Q: The target is a DUF2312 domain-containing protein from Hyphomicrobiales.

Target sequence: MDKTTLLTLFTEARRRAEAGDLDIMAQYEIIRELEKQGLPSEKARAILARLIEAQDIDLAEMERLLDVMDQG

Starting nanobody, numbered sequentially along the chain: QVQLQESGGGLVQPGGSLRLSCAASGTIISLPLMGWYRQAPGKERELVASILSNGETLYAESVEGRFTISRDNVKNTLYLQMNSLKPEDTAMYYCRDYYSNSWGQGTQVTVSS

Predicted complex (target, then binder):
Amino acid sequence: MDKTTLLTLFTEARRRAEAGDLDIMAQYEIIRELEKQGLPSEKARAILARLIEAQDIDLAEMERLLDVMDQG
Amino acid sequence: QVQLQESGGGLVQPGGSLRLSCAASGTIISLPLMGWYRQAPGKERELVASILSNGETLYAESVEGRFTISRDNVKNTLYLQMNSLKPEDTAMYYCRDYYSNSWGQGTQVTVSS
Repeated sequence: MDKTTLLTLFTEARRRAEAGDLDIMAQYEIIRELEKQGLPSEKARAILARLIEAQDIDLAEMERLLDVMDQG
Repeated sequence: QVQLQESGGGLVQPGGSLRLSCAASGTIISLPLMGWYRQAPGKERELVASILSNGETLYAESVEGRFTISRDNVKNTLYLQMNSLKPEDTAMYYCRDYYSNSWGQGTQVTVSS
């Protein structure tokens, strides 16, 4: 895989991670509001779990791509 | 600072439909998370629907299947399509941007026969 393609994949993963961080912060506030009002939060917490999982995947992909680019 | 302005409210009969709009303007163009809230007289403001930057949506159980949130990122406008309206949907509806913690002034929805 050439360096231009690696850099593109890294940049895309970074953009997803930045957006994901904002989504995680806002979703946590929604959960807090629901639970303070005694409302069901199960769906909201499921979304948060998926956001965290996606964030972990994107951060790991960035680290992997940096390692690959360093070896070339 | 983000400015939010709701429109599209009104009086409808039970079973009717309305489409709310929330126009966003100001110094923030990022659209990470926005939502619709409502407040009926004597009740706390409650979440109706939210939409994430990735497009994933969340609905209150009381409106799921009847309401649809969507966003036009070119127009910086948030929408709420409300179908099969019931008297218990009567409330002032507010738009929120979570990042700036900005609220609109609200638009009244009244569902009565």

A: Every structure and binding effect discussed here is computed, and none is measured.

Q: What's the predicted binding outcome of L52E/S53I?

A: A large reduction. In the starting binder's CDR2, L52 rests against target D23 and L51, while S53 hydrogen-bonds to that aspartate. The mutant has no reliable placement on the target. Putting glutamate between an acid and a leucine is plausibly costly, though either replacement could be responsible. The start remains the incumbent, the best design so far.

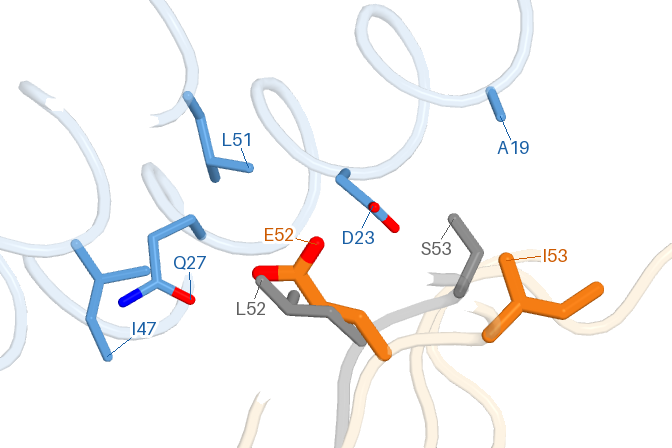
L52E/S53I overlaid on the earlier pose near target D23 and L51, with old side chains gray, new ones orange and target residues blue. Each close-up shows one of several predicted models, with close polar atoms joined by dashes; the description keeps to bonds found in a majority of the models.

Q: True or false: N54S/E56D is predicted to outperform the incumbent in binding.

A: False, it is expected to underperform by far. Binder N54 only grazes the target, and serine finds no lasting contact. Binder D56 keeps the salt bridge to target R50 but loses glutamate's packing on I47. Hydrogen bonds to target D23 and Q37 also vanish, perhaps because the shorter acid pulls the interface out of alignment.

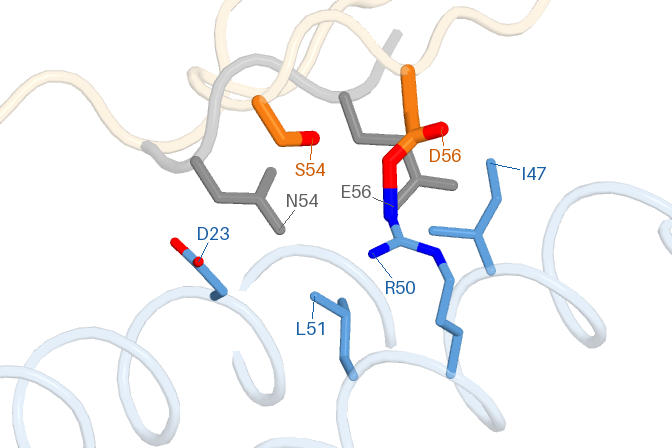
N54S/E56D with target D23, I47, R50 and L51.

Q: Which direction does modelled binding move with E56D/R96V?

A: Sharply downward. In CDR3, binder R96 forms salt bridges with target E29 and E33, which valine cannot do, and the acid facing target R50 is shortened again. No dependable complex emerges, so disrupted charge pairing is only an inference.

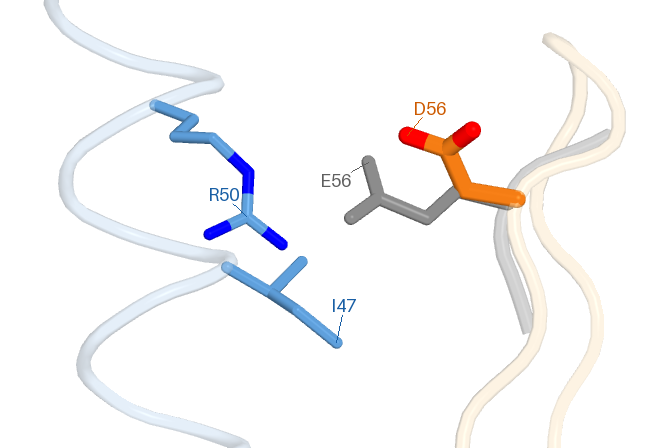
E56D overlaid on the earlier pose beside target I47 and R50.

Q: Where does E56Q/R96K stand relative to the incumbent in predicted binding?

A: Behind it. Binder Q56 still lies against target I47 but, being neutral, gives up the salt bridge to R50. Binder K96 pairs with target E29 alone, whereas arginine's broad charged group also reaches E33. Both losses probably contribute.

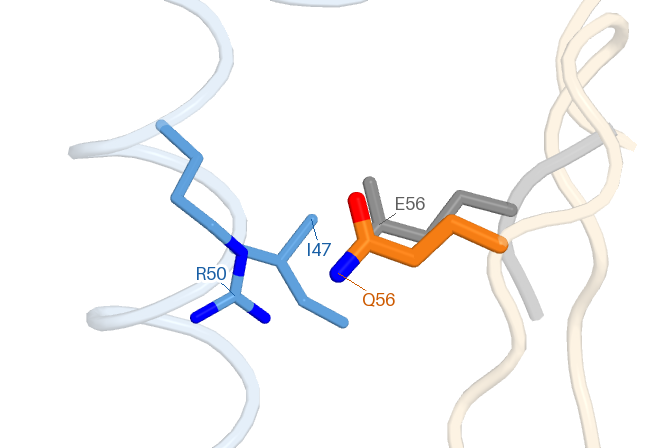
E56Q beside target I47 and R50.

Q: Does L52M/S53Y retain less predicted affinity than the incumbent?

A: Yes, far less. The binder's leucine and serine both engage target D23, and they give way to a flexible methionine and a large ring. These may fit that part of the helix poorly, but the mutant's position is too uncertain to tell.

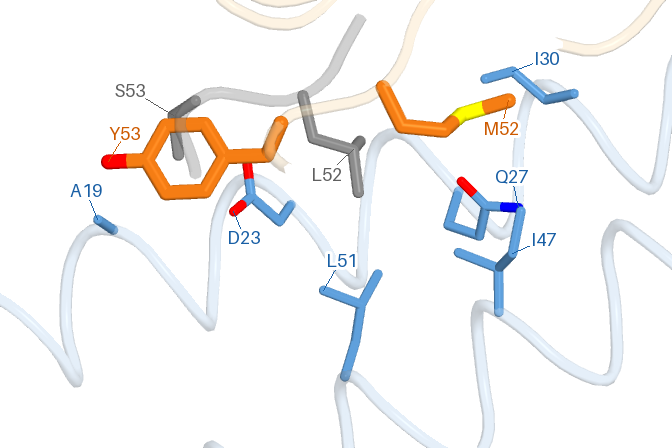
L52M/S53Y among target A19, D23, Q27 and L51.

Q: What's the computed effect of N54G/R96L on binding?

A: A large reduction. Binder N54 has little contact to lose, although glycine may loosen CDR2. Leucine at binder position 96 leaves target E29 and E33 without their positive partner. That seems the likelier cause, but there is no trustworthy arrangement to inspect.

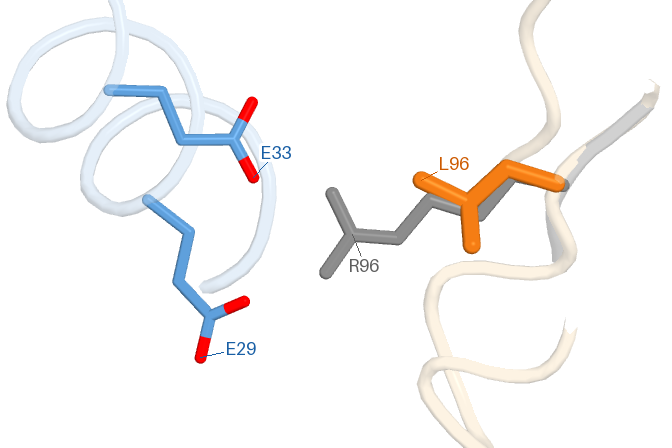
R96L overlaid on the earlier pose beside target E29 and E33.

Q: True or false: L33W/Y99H is expected to bind better than the incumbent.

A: False, it is predicted to do much worse. In the incumbent, binder L33 touches target A26, and binder Y99 leans on target L22. Tryptophan might crowd the helix, and histidine offers less nonpolar surface, though neither idea can be checked because the mutant docks unconvincingly.

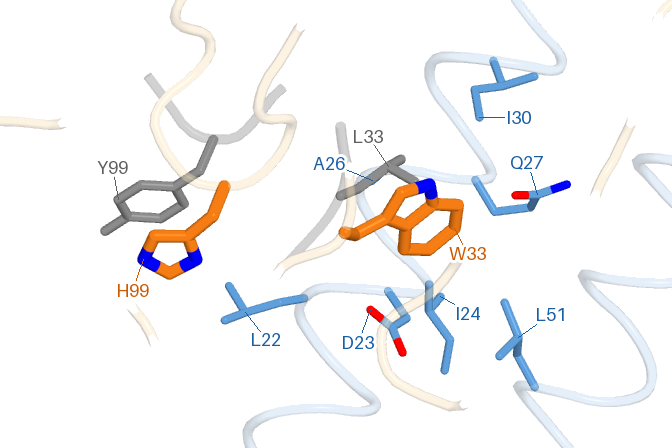
L33W/Y99H near target L22, D23 and A26.

Q: Which way does predicted binding go with L52Y/L58N?

A: Steeply downward. Both binder leucines supply packing, L52 against target D23 and L51, and L58 against target K43, A44 and I47. One becomes a bulky aromatic and the other a polar amide. With no settled binding mode, their effects cannot be separated.

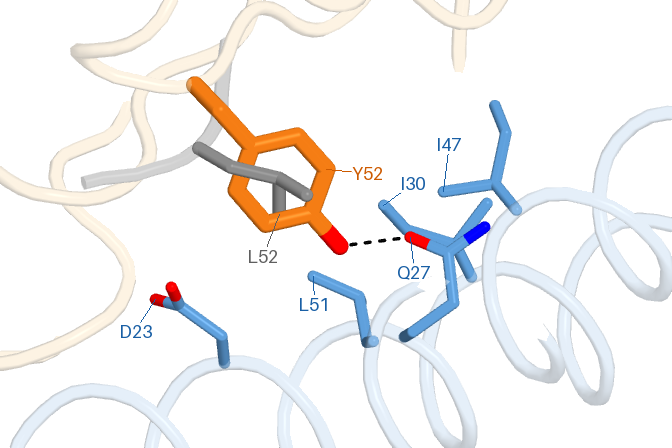
L52Y among target D23, Q27, I47 and L51.

Q: Where does modelled binding place L52E/S53D against the incumbent?

A: Far behind. Two binder residues that contact target D23 both become acidic. The new contacts are uncertain, but repulsion from that aspartate is a reasonable inference.

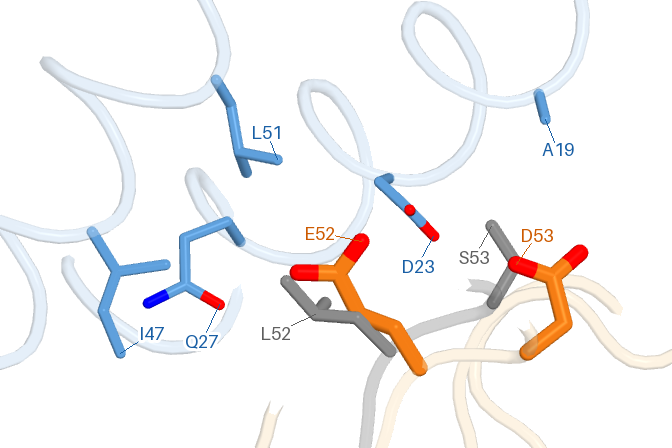
L52E/S53D overlaid on the earlier pose near target A19, D23 and L51.

Q: Is S30Q/L58I expected to retain less affinity than the incumbent?

A: Yes, much less. Binder S30 has no regular partner, while L58 sits against target K43, A44 and I47. Isoleucine branches closer to the backbone and may fit differently. The mutant cannot be placed with confidence, and the contacts don't explain so large a drop.

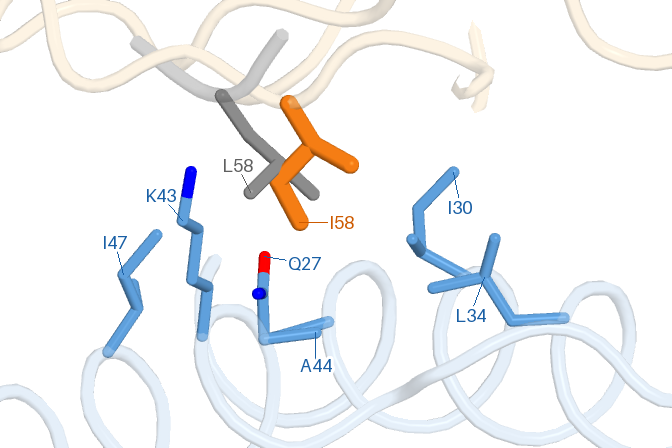
L58I beside target K43, A44 and I47.

Q: What's the predicted outcome for binding with M34I/S53Q?

A: An improvement, and this mutant becomes the incumbent. Binder Q53 gives up serine's side-chain hydrogen bond to target D23, keeps the backbone one, and packs against target A19 and D23. Binder position 34 makes no consistent contact before or after. The added packing may help, but so might an internal effect of the isoleucine.

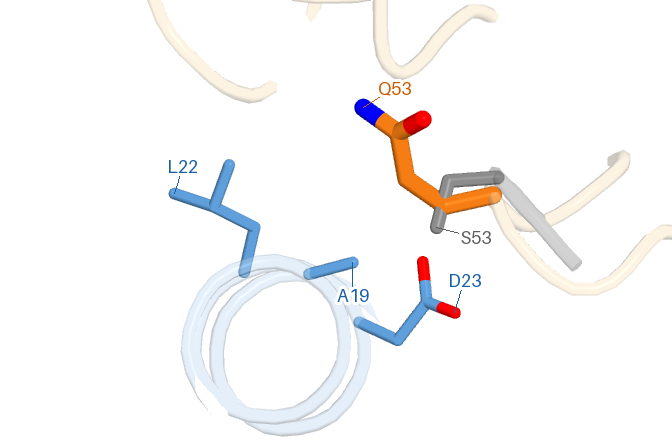
S53Q beside target A19, L22 and D23.

Q: True or false: N54R/R96T would beat this new incumbent in modelled binding.

A: False, it would fall far short. Binder N54 now has a backbone hydrogen bond to target D23, which arginine keeps while adding a salt bridge to target D58. However, binder T96 loses both bridges to target E29 and E33, and binder E44 loses its bond to target Q37. The new charge pair apparently cannot compensate.

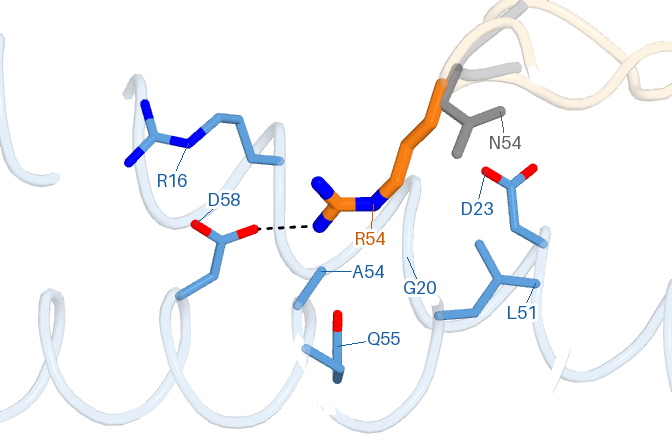
N54R near target D23, L51 and D58.

Q: Which direction does computed binding take with S30L/Y98D?

A: Strongly downward. Binder S30 only brushes target L22, but binder Y98 covers target A26 and I30. Aspartate removes that ring and brings charge to a nonpolar patch on an acidic helix. This may be why no credible complex appears.

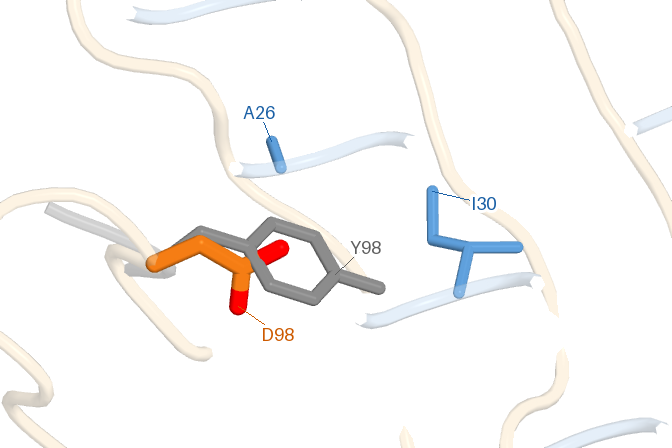
Y98D beside target A26 and I30.

Q: Where does Q53K/N54Y stand against the incumbent in expected binding?

A: Far behind it. Both binder positions lose their backbone hydrogen bonds to target D23. The lysine forms a salt bridge there instead, and the tyrosine lies against target I47, R50 and L51. The binder shifts, gaining contacts through its L47 and L52, but its Y37, E44 and R45 lose hydrogen bonds to target E33 and Q37. Attractive local contacts seem to come at the expense of the overall fit.

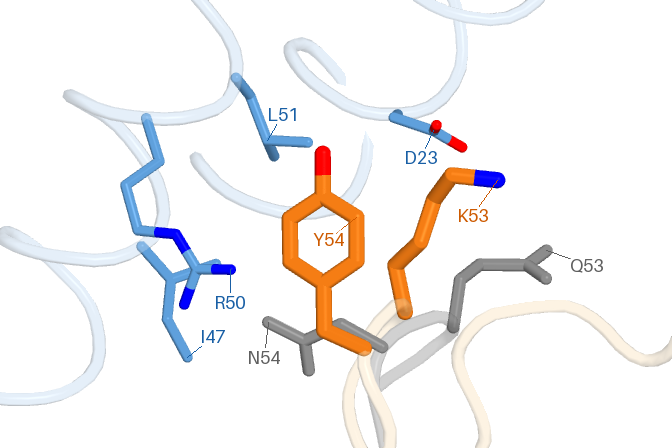
Q53K/N54Y near target D23, I47, R50 and L51, with the old binder overlaid on the new pose.

Q: Does R96L/Y98L hold less modelled affinity than the incumbent?

A: Yes, it holds less. Binder L96 has no stable contact in place of the bridges to target E29 and E33. Binder L98 merely skims target A26 and E29, where tyrosine covers A26 and I30. The binder's E44 also loses its bond to target Q37. Leucine appears to lack the charge for one site and the breadth for the other.

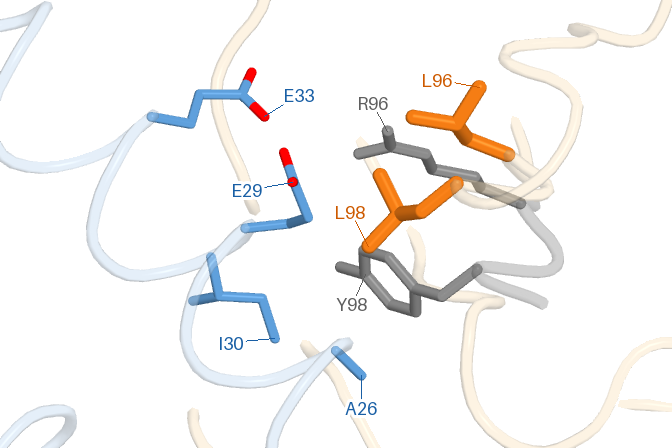
R96L/Y98L with target A26, E29, I30 and E33.

Q: What's the expected binding outcome of L52V/R96K?

A: A reduction. Binder V52 still touches target D23 but no longer reaches L51, and binder K96 bridges only to target E33. Elsewhere, binder E44, N54 and L58 lose contacts with target Q37, D23 and I47, respectively. Each replacement keeps its chemical class yet serves one partner instead of two, which suggests that reach matters.

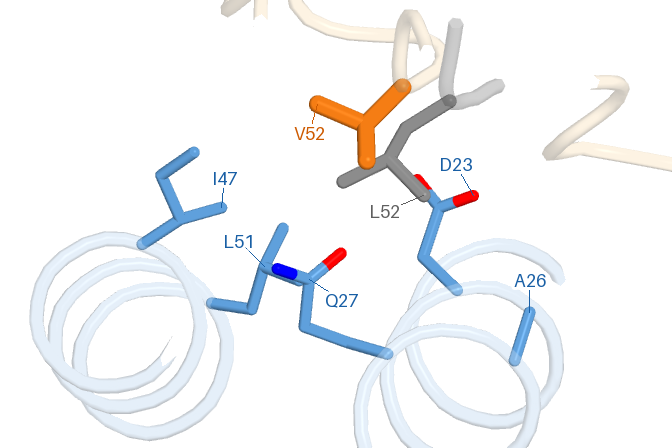
L52V near target D23, Q27 and L51.

Q: True or false: L33A/L58N would outperform the incumbent in predicted binding.

A: True, and both replacements carry forward. Binder N58 trades leucine's packing on target K43, A44 and I47 for a hydrogen bond to target Q27 and contact with I30. Binder L33, which in the incumbent touches target L22, becomes an alanine that just grazes target D23 and A26. Binder E44 loses its bond to target Q37.

The amide's new bond may drive the gain. Yet L58N also appears in the much poorer L52Y/L58N, so the accompanying residues evidently matter.

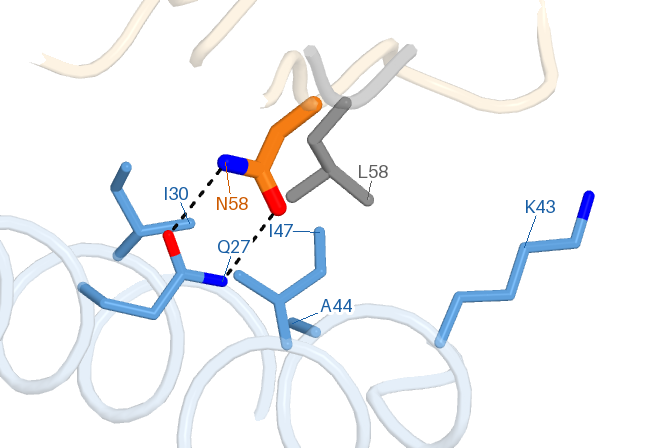
L58N among target Q27, I30, K43, A44 and I47.

Q: Which way does modelled binding move with N58R/R96N?

A: Far downward. A long cation replaces the binder amide that meets target Q27 and I30, possibly bringing positive charge near target K43. Meanwhile, binder N96 cannot form salt bridges with target E29 and E33. Either could hurt, and the mutant's docking remains unresolved.

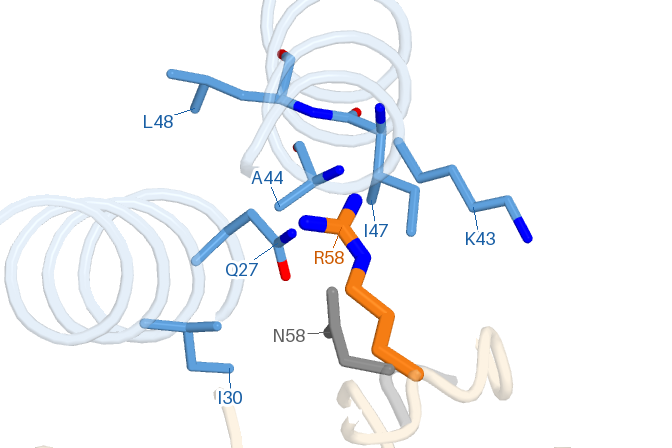
N58R overlaid on the earlier pose near target Q27, I30 and K43.

Q: Where does P32S/T57I stand relative to the incumbent in computed binding?

A: Ahead, so it takes over. Binder position 32 has no persistent target contact as proline or serine, and position 57 only brushes target I47 either way. The gains appear elsewhere: binder L47 settles against target I30, and binder Y99 hydrogen-bonds to target D23 and the backbone of A19. The loops may be adjusting, but contacts at the replaced positions don't explain the result.

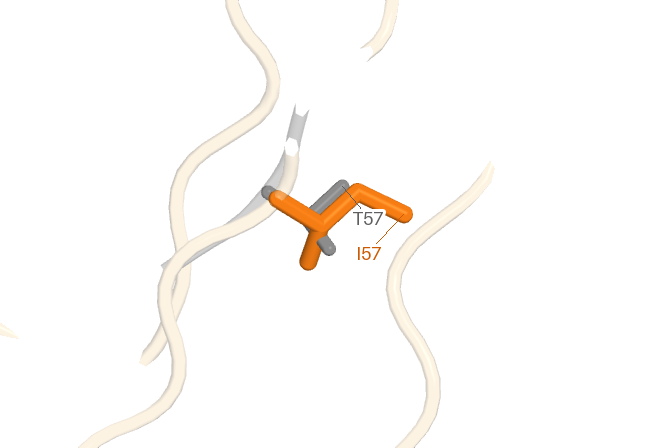
T57I, with no target residue close enough to be drawn.

Q: Which design is best overall?

A: The one carrying P32S/L33A/M34I/S53Q/T57I/L58N. It is predicted to bind far better than the start, with a confidently modelled interface.

Final sequence: QVQLQESGGGLVQPGGSLRLSCAASGTIISLSAIGWYRQAPGKERELVASILQNGEINYAESVEGRFTISRDNVKNTLYLQMNSLKPEDTAMYYCRDYYSNSWGQGTQVTVSS

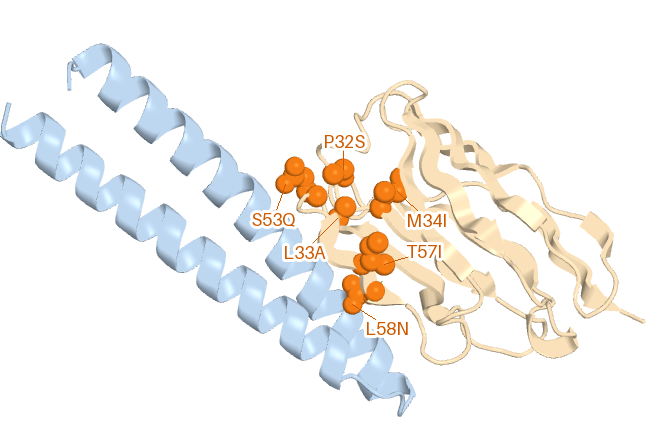
The whole final complex, with the target pale blue, the binder pale orange and side chains that differ from the start as orange spheres.

Q: What does this target want from a binder?

A: The predictions favor matched charges around a closely fitted helical surface. Binder R96 spans target E29 and E33, and every mutant replacing it falls behind, even with lysine. Binder E56 has the charge for target R50 and the length to touch I47. For packing, they favor binder L52 against target D23 and L51, and the ring of binder Y98 over target A26 and I30.

Neutral polar residues complete the fit. Binder Q53 and N54 make backbone hydrogen bonds with target D23, binder N58 bonds to target Q27, and binder Y99 engages target A19, L22 and D23. The framework contributes too, with its Y37, R45, L47 and E64 meeting target E33, Q37, I30 and K43, respectively. Small residues at binder positions 32 and 33 and isoleucines at 34 and 57 accompany the gains with little direct contact.

The predictions disfavor acids facing target D23 or the A26/I30 patch, reshaping binder L52, shortening or neutralizing binder E56, and gaining loop contacts at the cost of several framework hydrogen bonds. Because the replacements all come in pairs, each single-position preference remains an inference.